The target was a RusA-like Holliday junction resolvase from Lachnospiraceae, possibly a single domain of the full protein. Its binding site combined an exposed helical face, a patch of strand near the N terminus and a positively charged loop following the helix. The binder was an antibody Fv, numbered here sequentially along VH and VL.

Target sequence: MKYKIIIPGQMKGLNELLNGRYYDKRSRSYHNKVKSENDALCVDAIRFSRSLRKVKIQNPIIIDYRIFAGDKRHDRMNLLSAIDKSFEDALQKTGIIKNDGWDDVLNTTHSFYIDRENPRIEITIMEVDT

Starting Fv: VH: QVQLVQSGAEVKKPGSSVKVSCKASGYTFTDYAMHWVRQAPGQGLEWIGYIFPLNDVTEYNQNFKDKATITADESTNTAYMELSSLRSEDTAFYFCARWADAFDYWGQGTTVTVSS VL: DIQLTQSPSSLSASVGDRVTMSCKSSQSLISSSSGKTYLAWYQQKPGKAPKLLIYWGNKLKSGVPSRFSGSGSGTDFTLTISSLQPEDIATYYCHQYYSGDTFGGGTKLEIK

Structure prediction before any mutation:
Amino acid sequence: MKYKIIIPGQMKGLNELLNGRYYDKRSRSYHNKVKSENDALCVDAIRFSRSLRKVKIQNPIIIDYRIFAGDKRHDRMNLLSAIDKSFEDALQKTGIIKNDGWDDVLNTTHSFYIDRENPRIEITIMEVDT
Amino acid sequence: QVQLVQSGAEVKKPGSSVKVSCKASGYTFTDYAMHWVRQAPGQGLEWIGYIFPLNDVTEYNQNFKDKATITADESTNTAYMELSSLRSEDTAFYFCARWADAFDYWGQGTTVTVSS
Amino acid sequence: DIQLTQSPSSLSASVGDRVTMSCKSSQSLISSSSGKTYLAWYQQKPGKAPKLLIYWGNKLKSGVPSRFSGSGSGTDFTLTISSLQPEDIATYYCHQYYSGDTFGGGTKLEIK
């Protein structure tokens, strides 16, 4: 079984969460706000998705991320790590999956694109089932 | 450009069934849910249900669970809604609508008239 | 289970008037996680399909004139037309998509 989620907009990357002025004393509040914003985007995208509505996945999954960045300023892998952390956490928080361990999320795949007009993340979840 | 083109008007007798089609173009059909909405003459809008064509996930308004069946054909980019056991109160316009952040694109509507 | 009540059921105004119409929800439509409001507004002209005007409570759909705006709290919502134009003759529907999909009964707008 496959599921599709589209998260509109540009999410914040790992460097924005960890380093620079986004991570100092005022940024601890700001860091929490940035993490909360990424998490909230994922939670809303999952809860209001038409492909996941009333879905509970009991089989292991593979998650594919197609990341359409709005510019070339972000380090691609820092962007991916922040997105994956928030999305996997959101899948558990919304009850779509129970756990995100090695037997639950078997793998992730990814690709990167530039789309200045429509930054977004296209996510496909694939159940590993016979 | 996104287009939703519905099948033509139908006149049916009570007790029969009807199948309305909605052909999509201009976008990836499997990426978005397709919804159906009805409007009785001179009345408001009533949500029927949807299909997500990628995985055939469906959800129905409880009032339509025994009335409507929504399907999709990925090979033709077409969604269908079948209404069974037609009654005169099923006389209405029926719209398909694409779901994104709201119903951003609508079909032109199909009139279904149920009369003896 | 979420009910939407629109008021008034019809109204009449002159070209250039500021027009407001109300949509009330039986439950809050605000996401506790994001603060987004899961309400949309549609315009429907006779014999035509509805047209999306506003989504997420206040976000204007691309191509919709800026005279249209949405506002409100978690249960009380307002569609505003800042300066009514002749082409704005229509019925206006609110739509919640917080839980299921529900439409209001509509507000029919006429021009004097």
């Amino acid at each position: 079984m496959k599921y599709k989620i589209i998260i509109p907009g540009q999410m914040k990357g790992l460097n924005e969460l960890l380093n620079g002025r986004y991570y100092d004393k005022r940024s601890r509040s700001y860091h929490n706000k940035v993490k909360s914003e990424n998490d909230a985007l994922c939670v809303d995208a999952i809860r209001f998705s038409r492909s996941l509505r009333k879905v509970k996945i009991q089989n292991p999954i593979i998650i594919d991320y197609r990341i359409f960045a709005g510019d070339k300023r972000h380090d691609r892998m820092n962007l991916l790590s922040a997105i994956d952390k928030s999305f996997e956490d959101a899948l558990q928080k919304t009850g779509i999956i129970k756990n995100d361990g090695w037997d639950d999320v078997l793998n992730t795949t990814h690709s990167f694109y530039i789309d200045r007009e429509n930054p977004r993340i296209e996510i496909t979840i694939m159940e590993v089932d016979t | 450009q996104v287009q939703l083109v519905q099948s033509g008007a139908e006149v049916k007798k009570p007790g029969s069934s009807v199948k309305v089609s909605c052909k999509a173009s201009g976008y990836t059909f499997t990426d978005y849910a397709m919804h159906w909405v009805r409007q009785a003459p001179g009345q408001g809008l009533e949500w029927i249900g949807y299909i997500f064509p990628l995985n055939d996930v469906t959800e129905y308004n409880q009032n339509f669970k025994d009335k409507a069946t929504i399907t999709a054909d990925e090979s033709t980019n077409t969604a269908y809604m079948e209404l069974s056991s037609l009654r005169s109160e099923d006389t209405a316009f029926y719209f398909c609508a694409r779901w994104a952040d709201a119903f951003d694109y609508w079909g032109q509507g199909t009139t279904v008239t149920v009369s003896s | 289970d979420i009910q939407l009540t629109q008021s008034p059921s019809s109204l009449s105004a002159s070209v250039g008037d500021r027009v407001t119409m109300s949509c009330k929800s039986s439950q809050s439509l605000i996401s506790s996680s994001s603060g987004k409001t899961y309400l949309a507004w549609y315009q429907q002209k006779p014999g035509k399909a509805p047209k999306l005007l506003i989504y997420w409570g206040n976000k204007l759909k691309s191509g919709v004139p800026s005279r249209f705006s949405g506002s409100g709290s978690g249960t009380d919502f307002t569609l505003t037309i800042s300066s009514l134009q002749p082409e704005d003759i229509a019925t206006y529907y609110c739509h919640q998509y917080y839980s299921g999909d529900t439409f209001g009964g509509g507000t029919k707008l006429e021009i004097k």

All structures were computational models, and every effect on binding was inferred from their interfaces rather than measured. In the starting model, VH covered target residues Met1 to Lys4 and Ile6, along with the loop bearing Arg50, Ser51 and Arg53. VL faced target Asp44 and Phe48 on the helix and also reached Pro8. Each mutant was built from the current lead, initially the starting Fv, and compared with it.

## VL Ser34Asn

VL Ser34Asn, in CDR-L1, was predicted to destabilize the complex strongly. Serine had formed a hydrogen bond with target Asp44, and asparagine did the same. Elsewhere, VH Tyr32 lost its packing on target Ile6, VH Asp31 moved away from the like charge of target Glu122, and VH Val57 gained contact with target Ser51. These distant changes suggested a shifted pose, but the local contacts did not explain so large a penalty. The replacement was discarded.

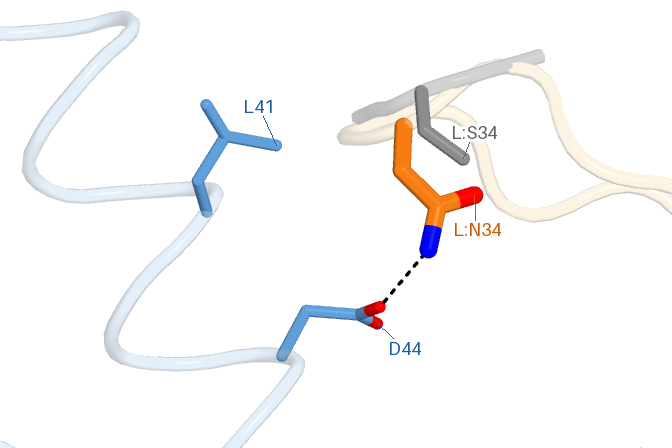
VL Ser34Asn near target Leu41 and Asp44, with the earlier binder superposed on the new pose, the old side chain in gray, the new one in orange and target residues in blue. Here and below, any dashes link polar atoms that lie close in one sampled model; some don't hold up in repeat predictions, and the text doesn't count them.

## VH Asn55Tyr

The calculation strongly disfavored VH Asn55Tyr in CDR-H2. Asparagine had rested against target Met1 and hydrogen-bonded to the backbone of target Lys2 and Ser51. With tyrosine, the complex could not be modelled with confidence. A compact amide can bridge nearby stretches of backbone, whereas an aromatic ring probably lacked both the room and the geometry to do so. Asn55 was retained.

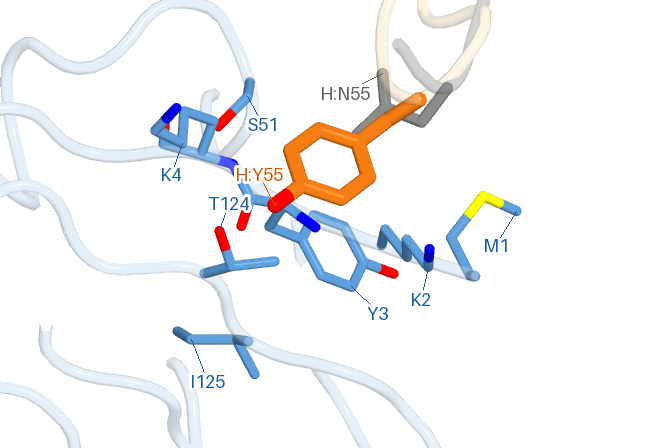
VH Asn55Tyr overlaid on the earlier design's pose, near target Met1, Lys2, Tyr3, Lys4 and Ser51.

## VH Asp101Thr

VH Asp101Thr, in CDR-H3, was predicted to be advantageous. Neither aspartate nor threonine made a persistent contact with the target, so direct interactions did not account for the gain. Removing the charge or altering the loop's conformational preference may have helped indirectly. This mutant became the current lead.

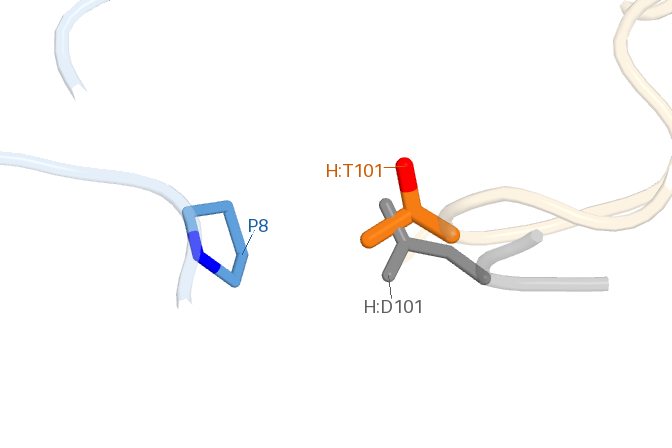
VH Asp101Thr, shown with target Pro8.

## VL Ser33Ile

Introducing VL Ser33Ile into CDR-L1 was predicted to be damaging. Serine had lain against target Ala40 and hydrogen-bonded to Asp44, whereas isoleucine contacted Val43 instead. Hydrogen bonds from VL Ser31 to target Asp44 and from VH Asn55 to the target Ser51 backbone also disappeared, as did the packing of VL Trp56 on target Pro8. New VH contacts with target Phe48, Arg50 and Lys54 did not compensate. The bulky, branched side chain may have displaced the Fv on the helix, and it was not kept.

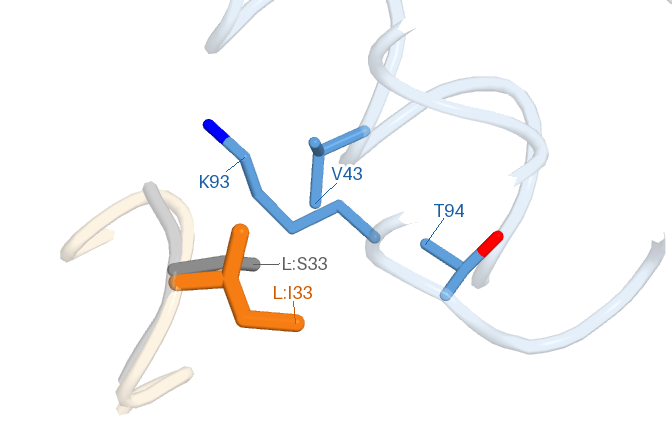
VL Ser33Ile near target Val43, Lys93 and Thr94, with the earlier binder superposed on the new pose.

## VH Val57His

VH Val57His, in CDR-H2, was predicted to be tolerated, with no appreciable benefit. Valine had only grazed target Arg50, Ser51 and Arg53. Histidine formed a hydrogen bond with the Arg53 backbone, and VH Glu59 gained packing and a salt bridge with target Lys54. Polar contacts at an exposed rim compete with water, which may explain why these added so little. The current lead was unchanged.

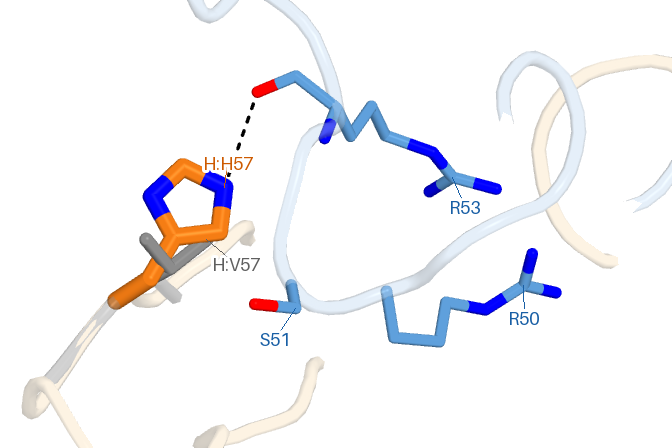
VH Val57His beside target Arg50, Ser51 and Arg53.

## VH Trp99Asp

The CDR-H3 replacement VH Trp99Asp was predicted to stabilize the complex. Tryptophan had packed against target Arg50, and aspartate formed a salt bridge with it. VL Ser31 and Ser34 also gained packing on target Phe48 and Asp44, respectively. Charge pairing apparently suited this arginine better than contact with a large ring, and the smaller residue may have let VL settle closer. Asp99 was carried forward.

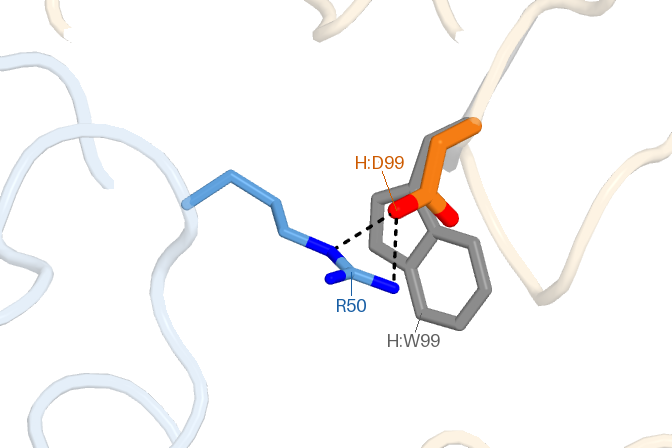
VH Trp99Asp next to target Arg50.

## VL Ser33Ala

VL Ser33Ala was neither favored nor disfavored by the calculation. Serine, which in the current lead touched target Val43 and hydrogen-bonded to Asp44, gave way to an alanine that kept only the Val43 contact. The hydroxyl therefore appeared dispensable, suggesting that the earlier isoleucine penalty arose from size or shape rather than from the missing hydrogen bond. The current lead kept serine.

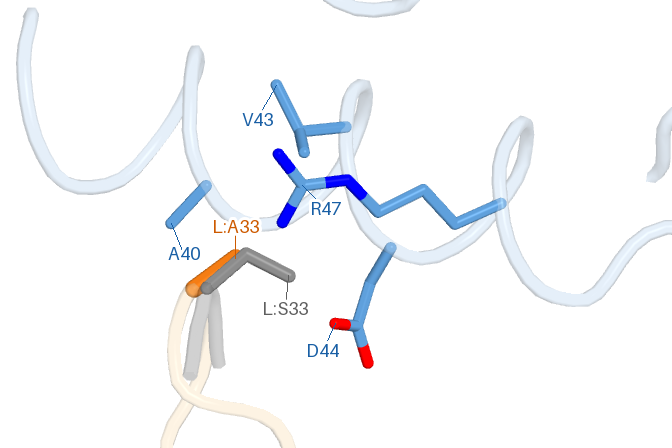
VL Ser33Ala facing target Ala40, Val43, Asp44 and Arg47.

## VL Ser33Ala, Ser34Tyr and Lys36Arg

Together, VL Ser33Ala, Ser34Tyr and Lys36Arg were favored by the calculation. Ala33 gave up the serine hydrogen bond to target Asp44 and packed on Ala40 as well as Val43. Where Ser34 had engaged only target Asp44, Tyr34 spread across Ala40, Leu41 and Asp44 and made a backbone hydrogen bond to the aspartate. Arg36 remained peripheral, like the lysine before it, and VL Tyr38 lost its hydrogen bond to target Asp44.

Broader coverage of the helix's nonpolar surface was a plausible source of the gain. Ala33 alone had been neutral, but the contributions of Tyr34, Arg36 and their combination with it were not separated. All three replacements entered the current lead.

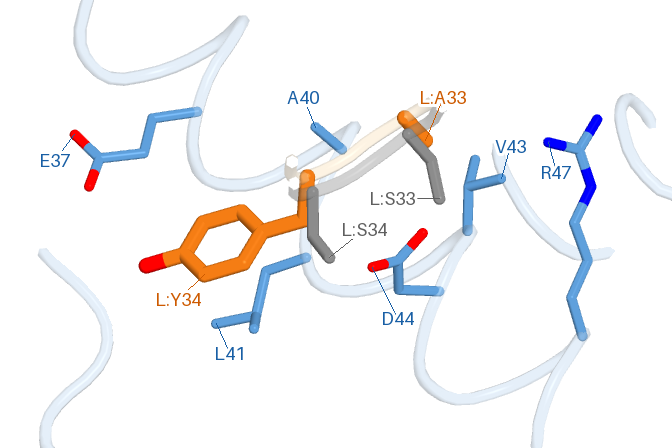
VL Ser33Ala and Ser34Tyr against target Glu37, Ala40, Leu41, Val43, Asp44 and Arg47.

## VH His35Gln

Predicted stability was essentially unchanged by VH His35Gln in CDR-H1. Both side chains made only marginal contact with target Arg50, although VH Asp99 gained packing on that arginine in the mutant. The position seemed to accept either polar residue, and histidine stayed.

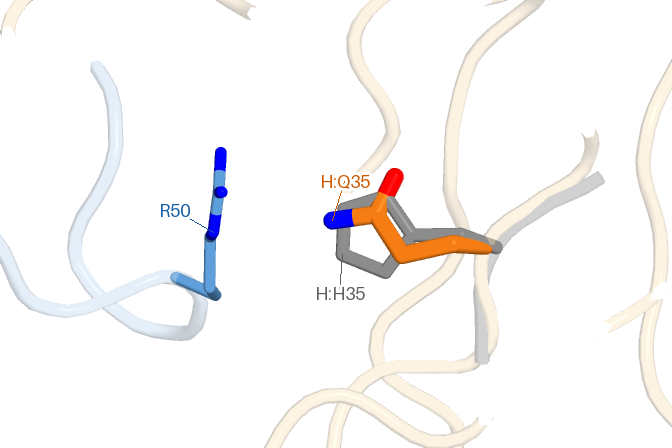
VH His35Gln near target Arg50.

## VH Asp31Glu, VH Phe103Tyr and VL Tyr98Asp

The combination of VH Asp31Glu, VH Phe103Tyr and VL Tyr98Asp was predicted to destabilize the complex. Glu31 preserved the salt bridge to target Lys4 but no longer packed on it, and it remained close to the like-charged target Glu122. Phe103 had only brushed target Arg50, and Tyr103 made no lasting contact. In CDR-L3, Asp98 largely gave up the tyrosine's packing on target Phe48, while VL Ser31 lost its hydrogen bond to target Asp44. A carboxylate is a poor partner for a phenyl ring, but no single replacement could be held responsible. None was adopted.

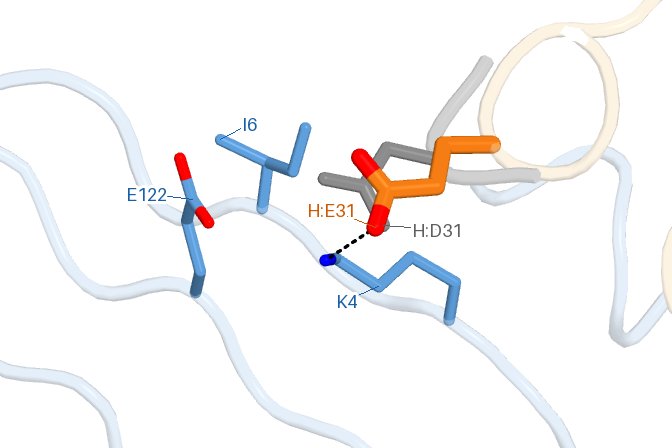
VH Asp31Glu with target Lys4, Ile6 and Glu122.

## VH Phe52Ala

VH Phe52Ala, in CDR-H2, was predicted to be severely damaging. The phenyl ring had packed against target Lys4, Arg50 and Ser51, while alanine reached only Ser51. Lysine and arginine have long aliphatic stems that can serve as packing surfaces, and truncating the ring probably left a gap between them. Phe52 remained in place.

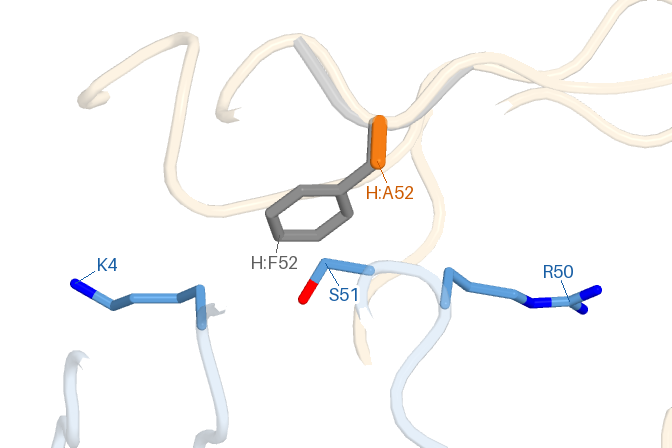
VH Phe52Ala among target Lys4, Arg50 and Ser51.

## VH Phe52Tyr, VH Leu54Arg and VL Tyr38Gln

A mutant carrying VH Phe52Tyr, VH Leu54Arg and VL Tyr38Gln was heavily disfavored by the calculation. In the current lead, Phe52 contacted target Lys4, Arg50 and Ser51, Leu54 lay along target Lys2, Tyr3 and Lys4, and Tyr38 packed on target Phe48. The mutant yielded no reliable binding arrangement. An added hydroxyl in a close-packed site, a positive charge beside the lysines and the loss of an aromatic ring could each have contributed, but their effects were not resolved. The set was rejected.

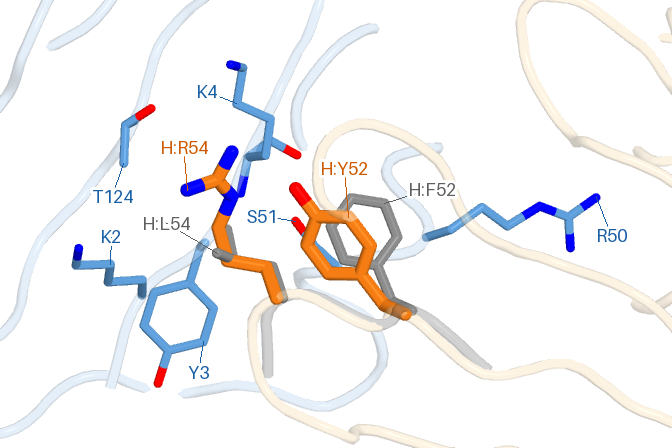
VH Phe52Tyr and Leu54Arg overlaid on the earlier design's pose, near target Lys2, Tyr3, Lys4, Arg50 and Ser51.

## VL Tyr38Leu

The calculation disfavored VL Tyr38Leu in CDR-L1. Leucine packed on target Phe48, as tyrosine had, but the neighboring contacts rearranged. VL Ala33 lost target Ala40 and Val43, VL Tyr34 exchanged target Leu41 for Glu37, and VL Ser32 gained a hydrogen bond to target Asp44. Tyrosine may therefore have helped position the loop on the helix in a way that leucine could not. It was retained.

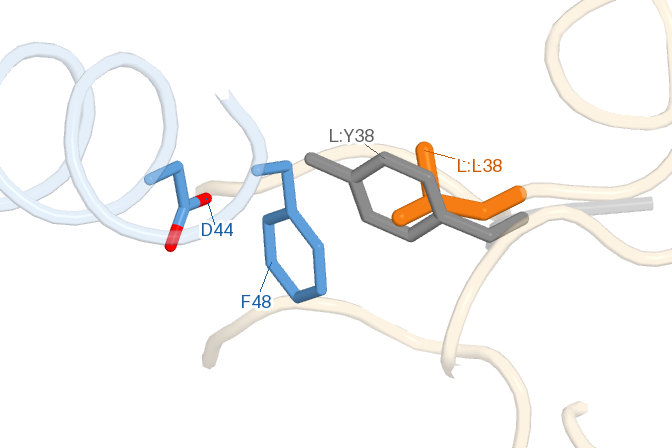
VL Tyr38Leu beside target Asp44 and Phe48.

## VH Ala33Asp

VH Ala33Asp, in CDR-H1, was predicted to destabilize the complex markedly. Alanine had packed against target Arg50, and with aspartate no dependable pose emerged. Although a carboxylate can pair with arginine, VH Asp99 and VL Asp101 already did so. Another negative charge at this close contact may have caused repulsion or crowding. The current lead kept alanine.

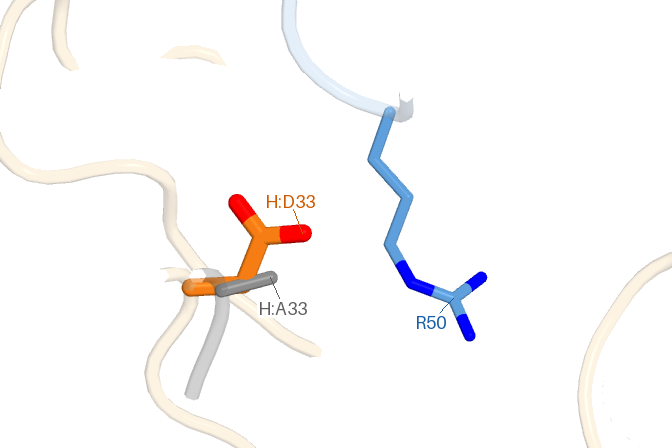
VH Ala33Asp near target Arg50.

## VL Ser31Ala

VL Ser31Ala, in CDR-L1, was predicted to be damaging. Alanine preserved the serine's packing on target Phe48 but could not keep its hydrogen bond to target Asp44. As in the Tyr38Leu mutant, VL Ala33 lost target Ala40 and Val43, and VL Tyr34 moved from target Leu41 to Glu37. Unlike the hydroxyl at VL position 33, this one appeared to help hold the loop in register. Ser31 was preserved.

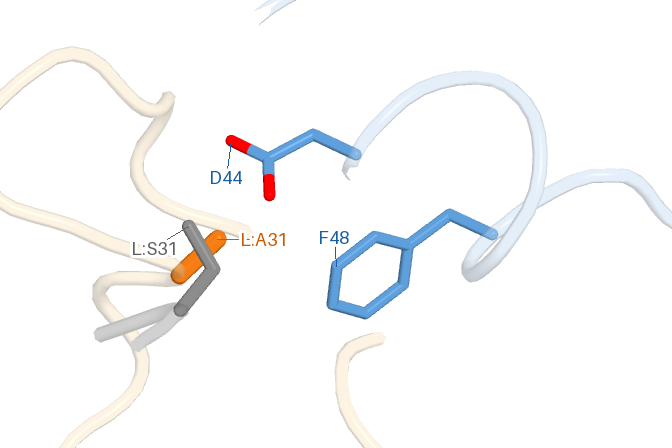
VL Ser31Ala with target Asp44 and Phe48.

## VL Tyr97Phe

In CDR-L3, VL Tyr97Phe was predicted to be tolerated without improving the complex. Both rings made only slight contact with target Phe48 and Arg50, suggesting that the hydroxyl contributed little. The replacement was not carried forward.

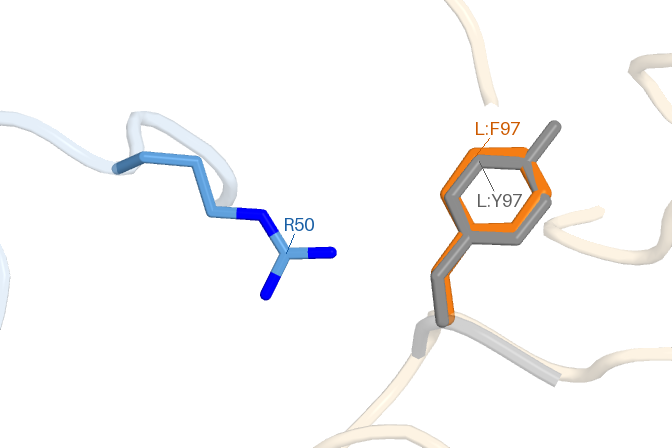
VL Tyr97Phe near target Arg50.

## Best design and requirements of the site

The best design carried VH Trp99Asp and Asp101Thr together with VL Ser33Ala, Ser34Tyr and Lys36Arg. The calculation strongly favored it over the starting Fv, and its interface was modelled with confidence.

Final Fv: VH: QVQLVQSGAEVKKPGSSVKVSCKASGYTFTDYAMHWVRQAPGQGLEWIGYIFPLNDVTEYNQNFKDKATITADESTNTAYMELSSLRSEDTAFYFCARDATAFDYWGQGTTVTVSS VL: DIQLTQSPSSLSASVGDRVTMSCKSSQSLISSAYGRTYLAWYQQKPGKAPKLLIYWGNKLKSGVPSRFSGSGSGTDFTLTISSLQPEDIATYYCHQYYSGDTFGGGTKLEIK

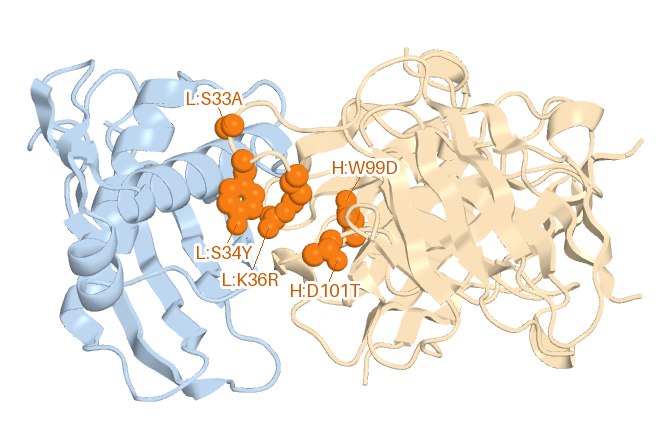
The final complex, with the target in pale blue, the binder in pale orange and side chains that differ from the starting Fv as orange spheres.

Around target Arg50, the predictions favored carboxylates in specific places, at VH Asp99 and the unchanged VL Asp101, with packing from a small VH Ala33 and aromatic VH Tyr50 and Phe52. Along the target's N-terminal residues, the favored design kept the compact amide of VH Asn55, the nonpolar VH Leu54 and a salt bridge from VH Asp31 to Lys4. Away from direct contact, threonine was preferred to aspartate at VH position 101.

On the helix, the predictions favored a hydroxyl at VL position 31 for target Asp44 and a small residue at VL position 33. The best arrangement also placed VL Tyr34 over target Ala40 and Leu41, and VL Tyr38 and Tyr98 against target Phe48, although of these tyrosines only Tyr38 had its value tested in isolation.

The calculations argued against bulky residues at VH position 55 and VL position 33, an acid at VH position 33, asparagine at VL position 34, and removal of the ring at VH position 52 or VL position 38. Extra polar contacts at the rim brought no predicted gain.